Review of minibinder candidates against an EthD domain protein

The target is an EthD domain-containing protein from Actinomycetota.

Target sequence: MPAHVWTDTWKVKPGRVEDFVSLMEKFDGILTRLDVRPSYHTLVQELAGPGAGGGFNTFHHTFGYPSYEEYGKATDIFFADPEFEELFGVDALGPDAPCETVHGAIGQVVFMK

Starting binder sequence: MSEKERVKEEYEKLLKGMSMDEIIKEAEKIYLKLLEEKKRRGKPVKELKDWFKEFKKMVKKLKKSLGGEDEESVDFFREVVSDGLAQIYLMAQE

Predicted structure:
């Protein structure tokens, strides 16, 4: 049961959805390789909803750990990983990237039923 | 109400009473008309084609996930397709 999560929202460029999904699958694989599996990891594609914005090229990505300490240890480990840096580092997601971040934040789980 | 929301509502009306397969077929017809009109204006169409290709994959996956043609599933499917068609319409106007 996660207590602290990272959540972000991505806009994916036309024609790049497979590239984006593959990138997120690689991130999931890194978490397994480094033995820092989150207790919760999802990638959700928007389908529809009330109001403006959004659309099927909008994705919500969330992962989390049972405690802030475990969250911090896991992030320390994967931020130091060379493969993670190659895929997600400051130079990795430039203008030619398949996606751009709309929003990202660390959160505290208020409930999960 | 935004232009996307107005267009979405018009597509929901158009698609009312259709099965999921009929909705997909009609969505492709709408897309092809929009694509042809954009080509006649001499505008680039690559992004529009890429959006529809990905949209069609998503819609087919959703149909499979819903599992059947009960009224609630078809109503939801129509909403999702109408939302995506409204995005495609707006892209076609650029």
């Amino acid at each position: 049961m996660p207590a602290h999560v990272w959540t972000d929202t991505w806009k994916v460029k036309p024609g790049r959805v497979e590239d984006f999904v593959s990138l997120m699958e690689k991130f999931d694989g890194i978490l397994t390789r480094l033995d820092v599996r989150p207790s919760y990891h999802t990638l959700v594609q928007e389908l529809a909803g009330p109001g403006a914005g959004g659309g099927f090229n909008t994705f919500h990505h969330t992962f989390g750990y049972p405690s802030y300490e475990e969250y911090g240890k896991a992030t320390d480990i994967f931020f130091a990983d060379p493969e993670f840096e190659e895929l997600f580092g400051v130079d990795a997601l430039g203008p030619d990237a398949p996606c751009e971040t709309v929003h990202g934040a660390i959160g505290q789980v208020v409930f999960m039923k | 109400m935004s232009e996307k929301e107005r267009v979405k509502e018009e597509y929901e009306k158009l698609l009312k009473g259709m099965s999921m397969d009929e909705i997909i077929k009609e969505a492709e017809k709408i897309y092809l008309k929009l694509l042809e009109e954009k080509k006649r204006r001499g505008k680039p169409v690559k992004e529009l084609k890429d959006w529809f290709k990905e949209f069609k994959k998503m819609v087919k996956k959703l149909k499979k996930s819903l599992g059947g043609e009960d009224e609630e599933s078809v109503d939801f499917f129509r909403e999702v397709v109408s939302d995506g068609l409204a995005q495609i319409y707006l892209m076609a106007q650029e």

All structures and binding outcomes here come from prediction, and none is measured.

The first candidate carries the binder mutations E54R and E79D. Glu54, in helix 3, hydrogen-bonds to the backbone of target Gly15, Arg16 and Val17, while Glu79, in helix 4, rests against target Ala48. Predicted binding is reduced relative to the starting design. The complex cannot be modelled with confidence. Arginine probably suits this stretch of backbone poorly, since it cannot accept hydrogen bonds from amide NH groups, though E79D may also contribute.

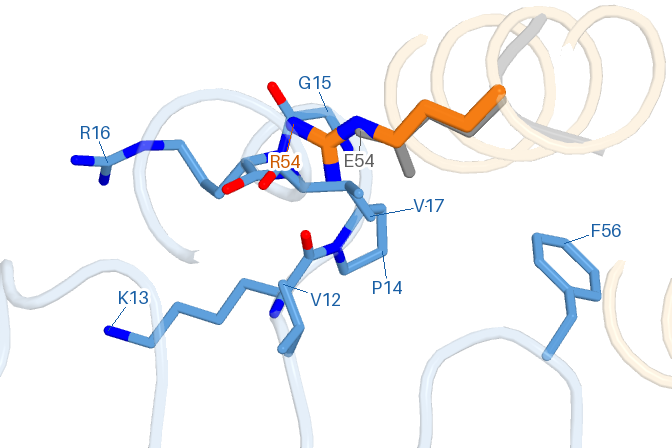
E54R laid onto the starting pose near target Gly15, Arg16 and Val17, with the old side chain gray, the new one orange and target residues blue. Throughout, dashed lines are the polar contacts of just the one model drawn; the text goes by what most predictions agree on, which may be fewer bonds.

E54D alone shortens the same backbone-binding glutamate by one carbon. Predicted binding is improved, and this candidate becomes the current lead. Asp54 keeps the hydrogen bond to target Gly15 and lies against Gly15 and Val17, while binder Gln87 gains contact with target Phe56. With fewer hydrogen bonds at position 54, the benefit may come from holding the charge on a less flexible side chain.

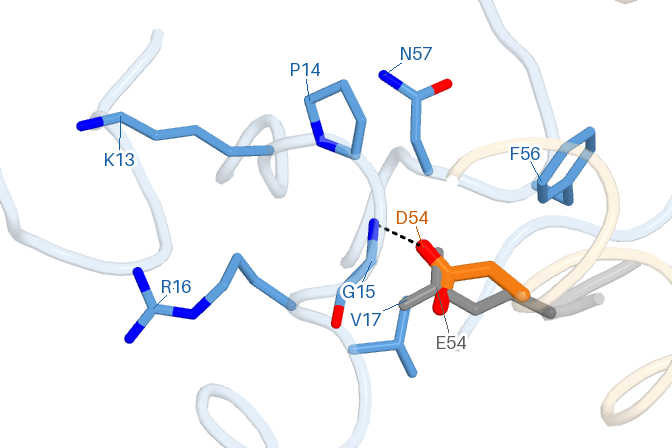
E54D beside target Gly15, Arg16 and Val17.

K8H and M58L come next. Binder Lys8, in helix 1, only grazes target Ala48 and Gly49, whereas Met58 sits against target Gln45, Leu47 and Phe56. The pair is inferior to the current lead by the score. His8 makes no lasting contact, Leu58 keeps all three neighbours, and binder Asp83 loses its hydrogen bond to target Gly49. Branched leucine may fit less well than methionine, but the two effects cannot be separated.

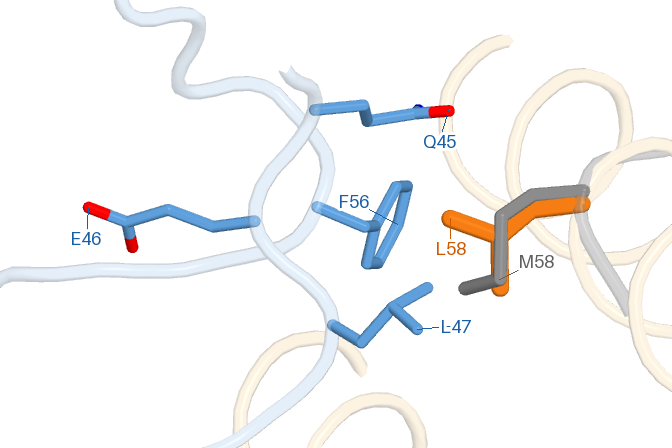
M58L among target Gln45, Leu47 and Phe56.

K57Y and V80F replace a lysine that forms a salt bridge with target Glu18 and a valine that touches target Leu47. This candidate comes out behind in the prediction. Tyr57 lies on target Val17 and Glu18, and Phe80 still meets Leu47, but the binder shifts. Its Asp54 gains backbone hydrogen bonds, while Glu5 leaves target Gly51 and Met58 leaves Leu47. The extra bulk at position 80 could be what displaces it.

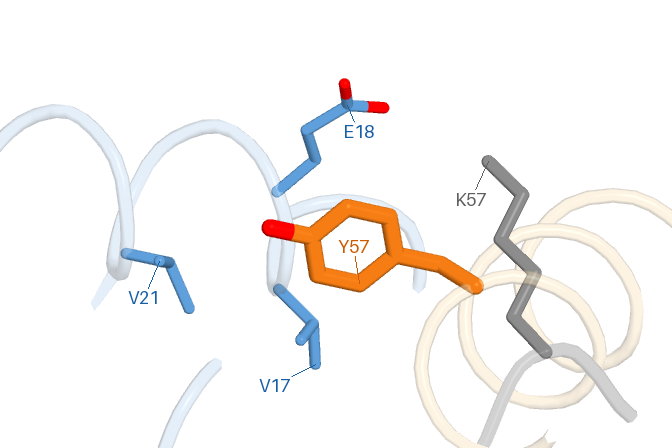
K57Y beside target Val17, Glu18 and Val21.

D54N turns the binder aspartate that hydrogen-bonds to target Gly15 into its neutral amide. Predicted binding is much weaker, and no reliable pose emerges. Because the shape hardly changes, the negative charge appears to matter. A carboxylate is well suited to capping the exposed NH groups where the target's loop enters a helix at Val17.

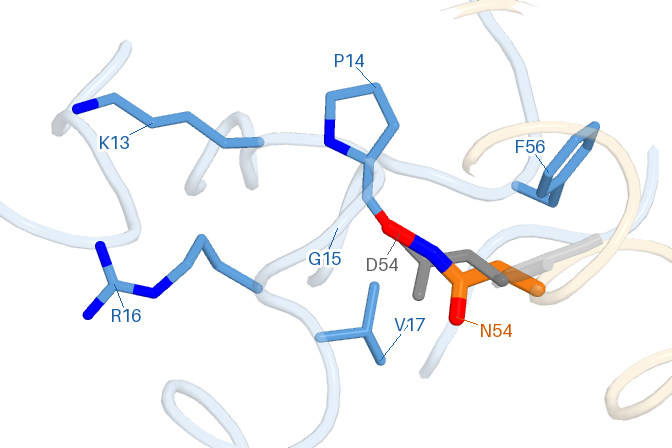
D54N near target Gly15, Arg16 and Val17.

Another candidate combines D50S with E79F. Binder Asp50 lies against target Pro14 and Gly15, and Glu79 against target Ala48. Predicted binding is greatly reduced. The placement of the binder is too uncertain to read new contacts, so the cause could be the smaller residue at 50, the bulky ring at 79 or the loss of two acids.

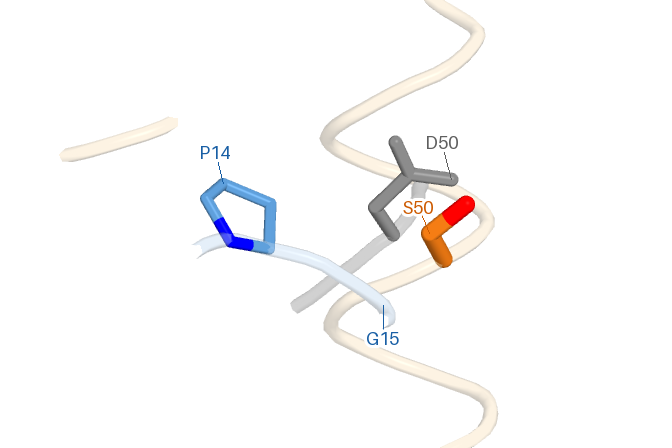
D50S near target Pro14 and Gly15.

K4R and F55Y are both conservative. Binder Lys4 touches target Ala52 and hydrogen-bonds to the Gly54 backbone, while Phe55 meets target Phe56. The candidate is predicted to bind more weakly. Tyr55 keeps that aromatic contact, but Arg4 only brushes target Gly54 and Gly55. Although binder Asp50 and Asp54 gain hydrogen bonds, Glu5 and Asp83 lose theirs to target Gly51 and Gly49, suggesting a looser hold on this glycine-rich loop.

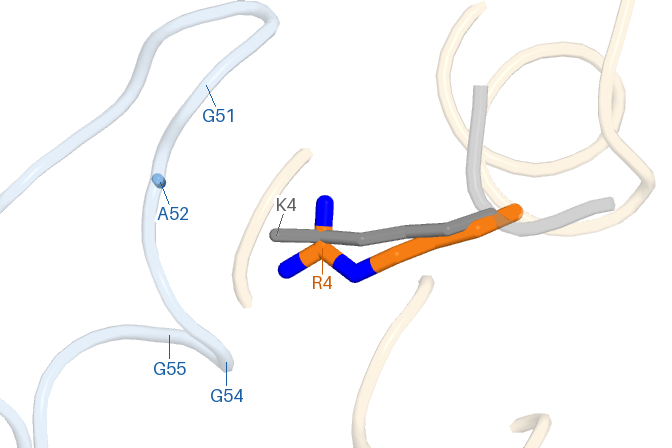
K4R beside target Gly51, Ala52, Gly54 and Gly55.

E47H and Q87L alter helices 3 and 4. Binder Glu47 touches target Pro14, and Gln87 hydrogen-bonds to target Asn57 and the Phe56 backbone. Predicted binding is essentially unchanged, so the current lead stays. His47 still meets Pro14, Leu87 lies on target Gly55 and Phe56, and binder Lys4 loses its bond to target Gly54. Nonpolar contact may make up for the missing hydrogen bonds.

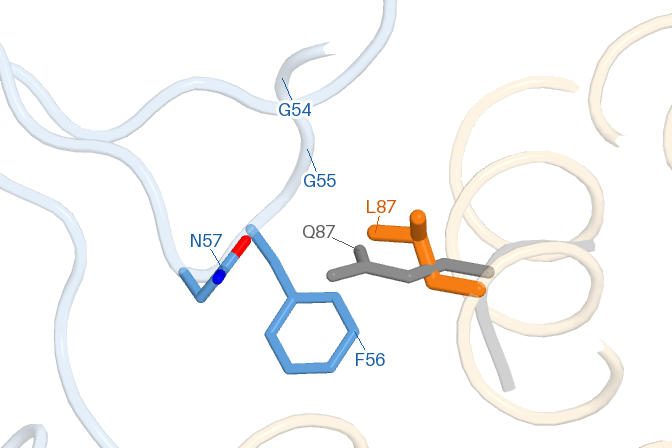
Q87L beside target Gly55, Phe56 and Asn57.

K4V and E47Q replace the lysine reaching target Ala52 and Gly54 and the glutamate on target Pro14. Predicted binding is weaker. Gln47 preserves its contact, but Val4 has no consistent partner, binder Asp83 loses its bond to target Gly49, and Gln87 no longer rests on target Phe56. Valine, short and unable to donate a side-chain hydrogen bond, is the likelier cause.

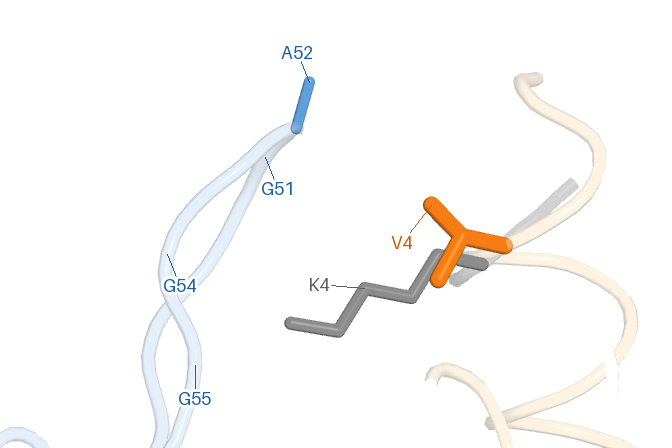
K4V near target Ala52 and Gly54.

K4R is also paired with K57M, changing both the lysine at target Ala52 and Gly54 and the one bridging to target Glu18. The combination is inferior by the score. Arg4 only skims target Gly51 and Gly53, and Met57 hardly reaches Val17 and Glu18. Binder Glu5 and Glu79 also lose their contacts with target Gly51 and Ala48. Two polar interactions seem to be given up with little packing in return.

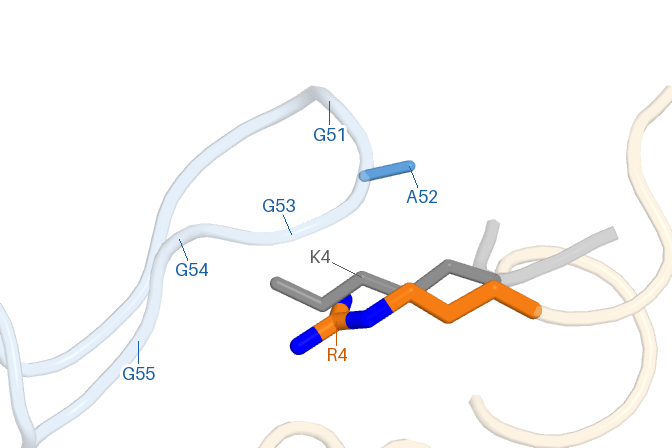
K4R near target Gly51, Ala52 and Gly53.

F55I alone removes the binder ring that meets target Phe56. Predicted binding is reduced. Ile55 still touches Phe56, and binder Asp54 now does too, but Glu5 no longer rests against target Gly51. A flat aromatic side chain probably complements Phe56 better than a branched aliphatic one.

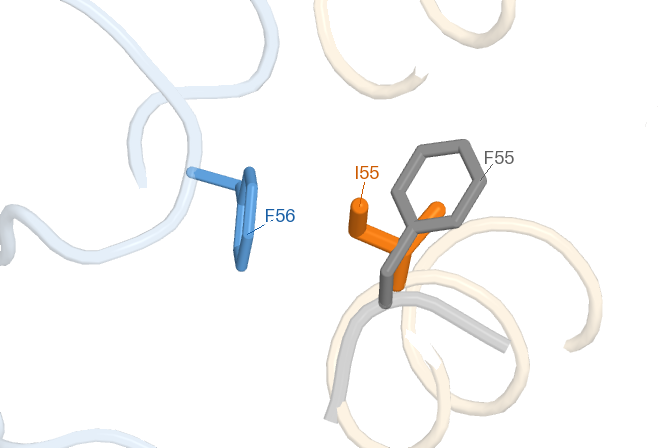
F55I beside target Phe56.

F76L and Q87R both fall in helix 4, where Phe76 touches target Leu47 and Gln87 hydrogen-bonds to target Phe56 and Asn57. Predicted binding is stronger, and both mutations enter the current lead. Leu76 has no regular target contact, while Arg87 hydrogen-bonds to the backbone of target Gly49, Ala52, Gly53 and Gly54. Binder Lys4 moves its hydrogen bonding from Gly54 to Gly49 and Gly51, and Glu5 and Glu79 lose some packing. Glycines leave backbone carbonyls accessible, so arginine's several donors offer a plausible explanation, although Q87R is not tested alone.

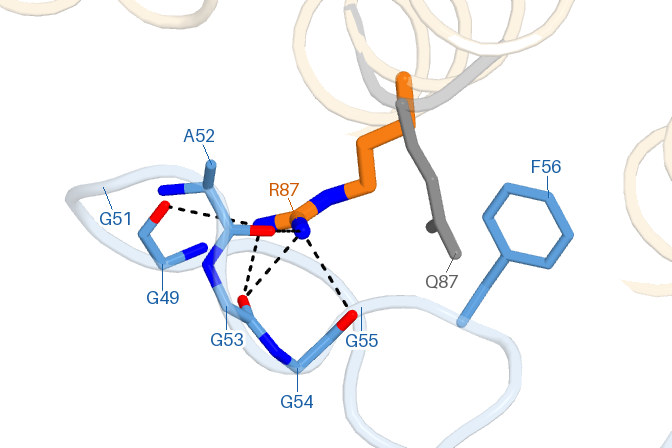
Q87R beside target Gly49, Ala52, Gly53 and Gly54.

E47I and I88V change binder residues that touch target Pro14 and Phe56, respectively. This candidate comes out behind in the prediction. Ile47 stays on Pro14, but Val88 falls away from the target, and binder Met58 loses target Gln45 while Asp54 gains a bond to target Arg16. Thinner packing around Phe56 may be responsible, though E47I cannot be ruled out.

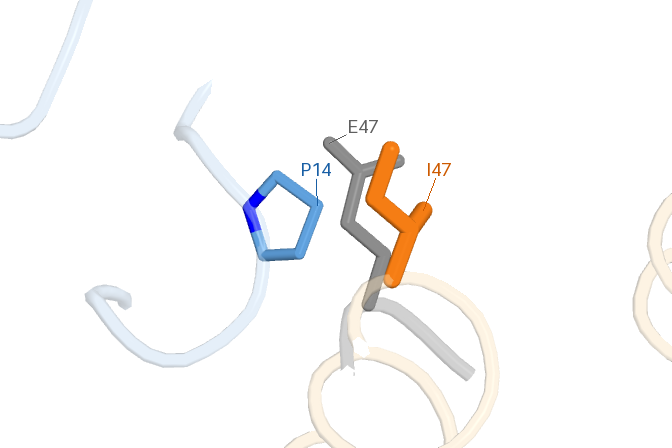
E47I beside target Pro14.

E5D and K57W are made together. Binder Glu5 touches target Pro50 and hydrogen-bonds to the Gly51 backbone, while Lys57 forms the salt bridge with target Glu18. The candidate is predicted to bind far more tightly and becomes the current lead. Asp5 keeps both contacts, and Trp57 spreads across target Val17, Glu18 and Val21. Binder Asp54 adds backbone hydrogen bonds to target Arg16 and Val17, and Asp50 adds one to Gly15, although Arg87 loses its bond to Gly49. The broad indole probably covers this helix face better than lysine, methionine or tyrosine, but its share of the gain cannot be separated from that of E5D.

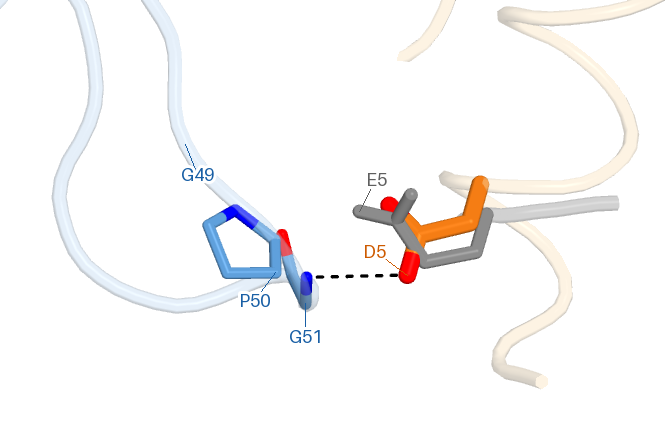
E5D beside target Pro50 and Gly51.

G84Y and R87H replace a glycine in marginal contact with target Phe56 and the arginine now bonded to the target backbone from Gly51 to Gly54. Predicted binding is much weaker. Tyr84 reaches Phe56, but His87 merely rests on Gly54, and binder Lys4 loses its bonds to target Gly49 and Gly51. Histidine likely lacks the reach and donors to hold the loop, and tyrosine may add crowding.

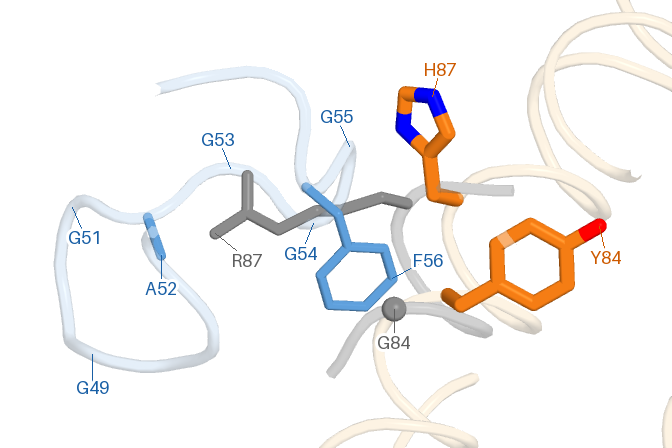
R87H and G84Y near target Gly51 to Phe56.

K4E and G84A reverse the charge of the lysine bonded to target Gly49 and Gly51 and add a methyl group near target Phe56. Predicted binding is reduced. Ala84 touches Phe56, but Glu4 finds no stable partner, binder Asp5 leaves target Pro50 and Gly51, and Asp83 loses its bond to Gly49. A carboxylate cannot donate to backbone carbonyls, which may explain the loop's release.

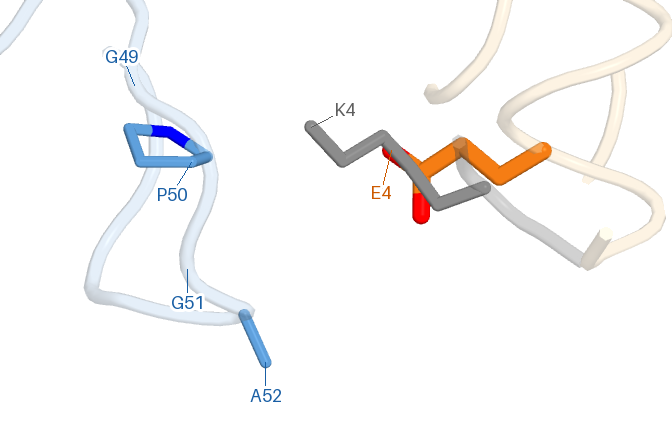
K4E near target Gly49, Gly51 and Ala52.

The best design overall carries E5D, E54D, K57W, F76L and Q87R. Its modelled interface is confident, and its predicted binding is far stronger than that of the starting design.

Final binder sequence: MSEKDRVKEEYEKLLKGMSMDEIIKEAEKIYLKLLEEKKRRGKPVKELKDWFKDFKWMVKKLKKSLGGEDEESVDLFREVVSDGLARIYLMAQE

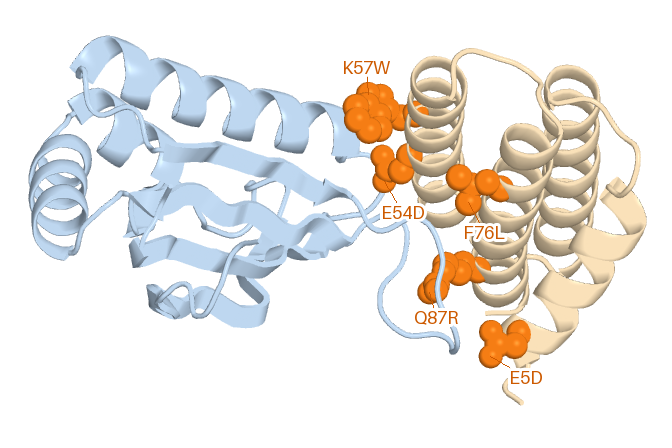
The final complex, with the target pale blue, the binder pale orange and side chains that differ from the start as orange spheres.

The predictions favor a binder that grips two stretches of exposed target backbone and packs between them. At target Gly15 to Val17, they favor an acid at binder position 54, preferably aspartate, with Asp50 and Trp51 against target Pro14. For the target loop from Gly49 to Gly55, they favor long, positively charged donors, Lys4 and Arg87, supported by Asp5 and Asp83. Binder Trp51, Phe55, Met58 and Val80 supply nonpolar contact around target Leu47 and Phe56, and Trp57 covers target Val17 and Val21, with no need for the salt bridge to Glu18.

The clearest things to avoid are removing the charge at binder position 54 and replacing Phe55 with isoleucine. Replacing Lys4, putting histidine at 87, shortening Ile88 and adding bulky rings at 79, 80 or 84 also accompany weaker predicted binding, though each is seen only alongside a second mutation.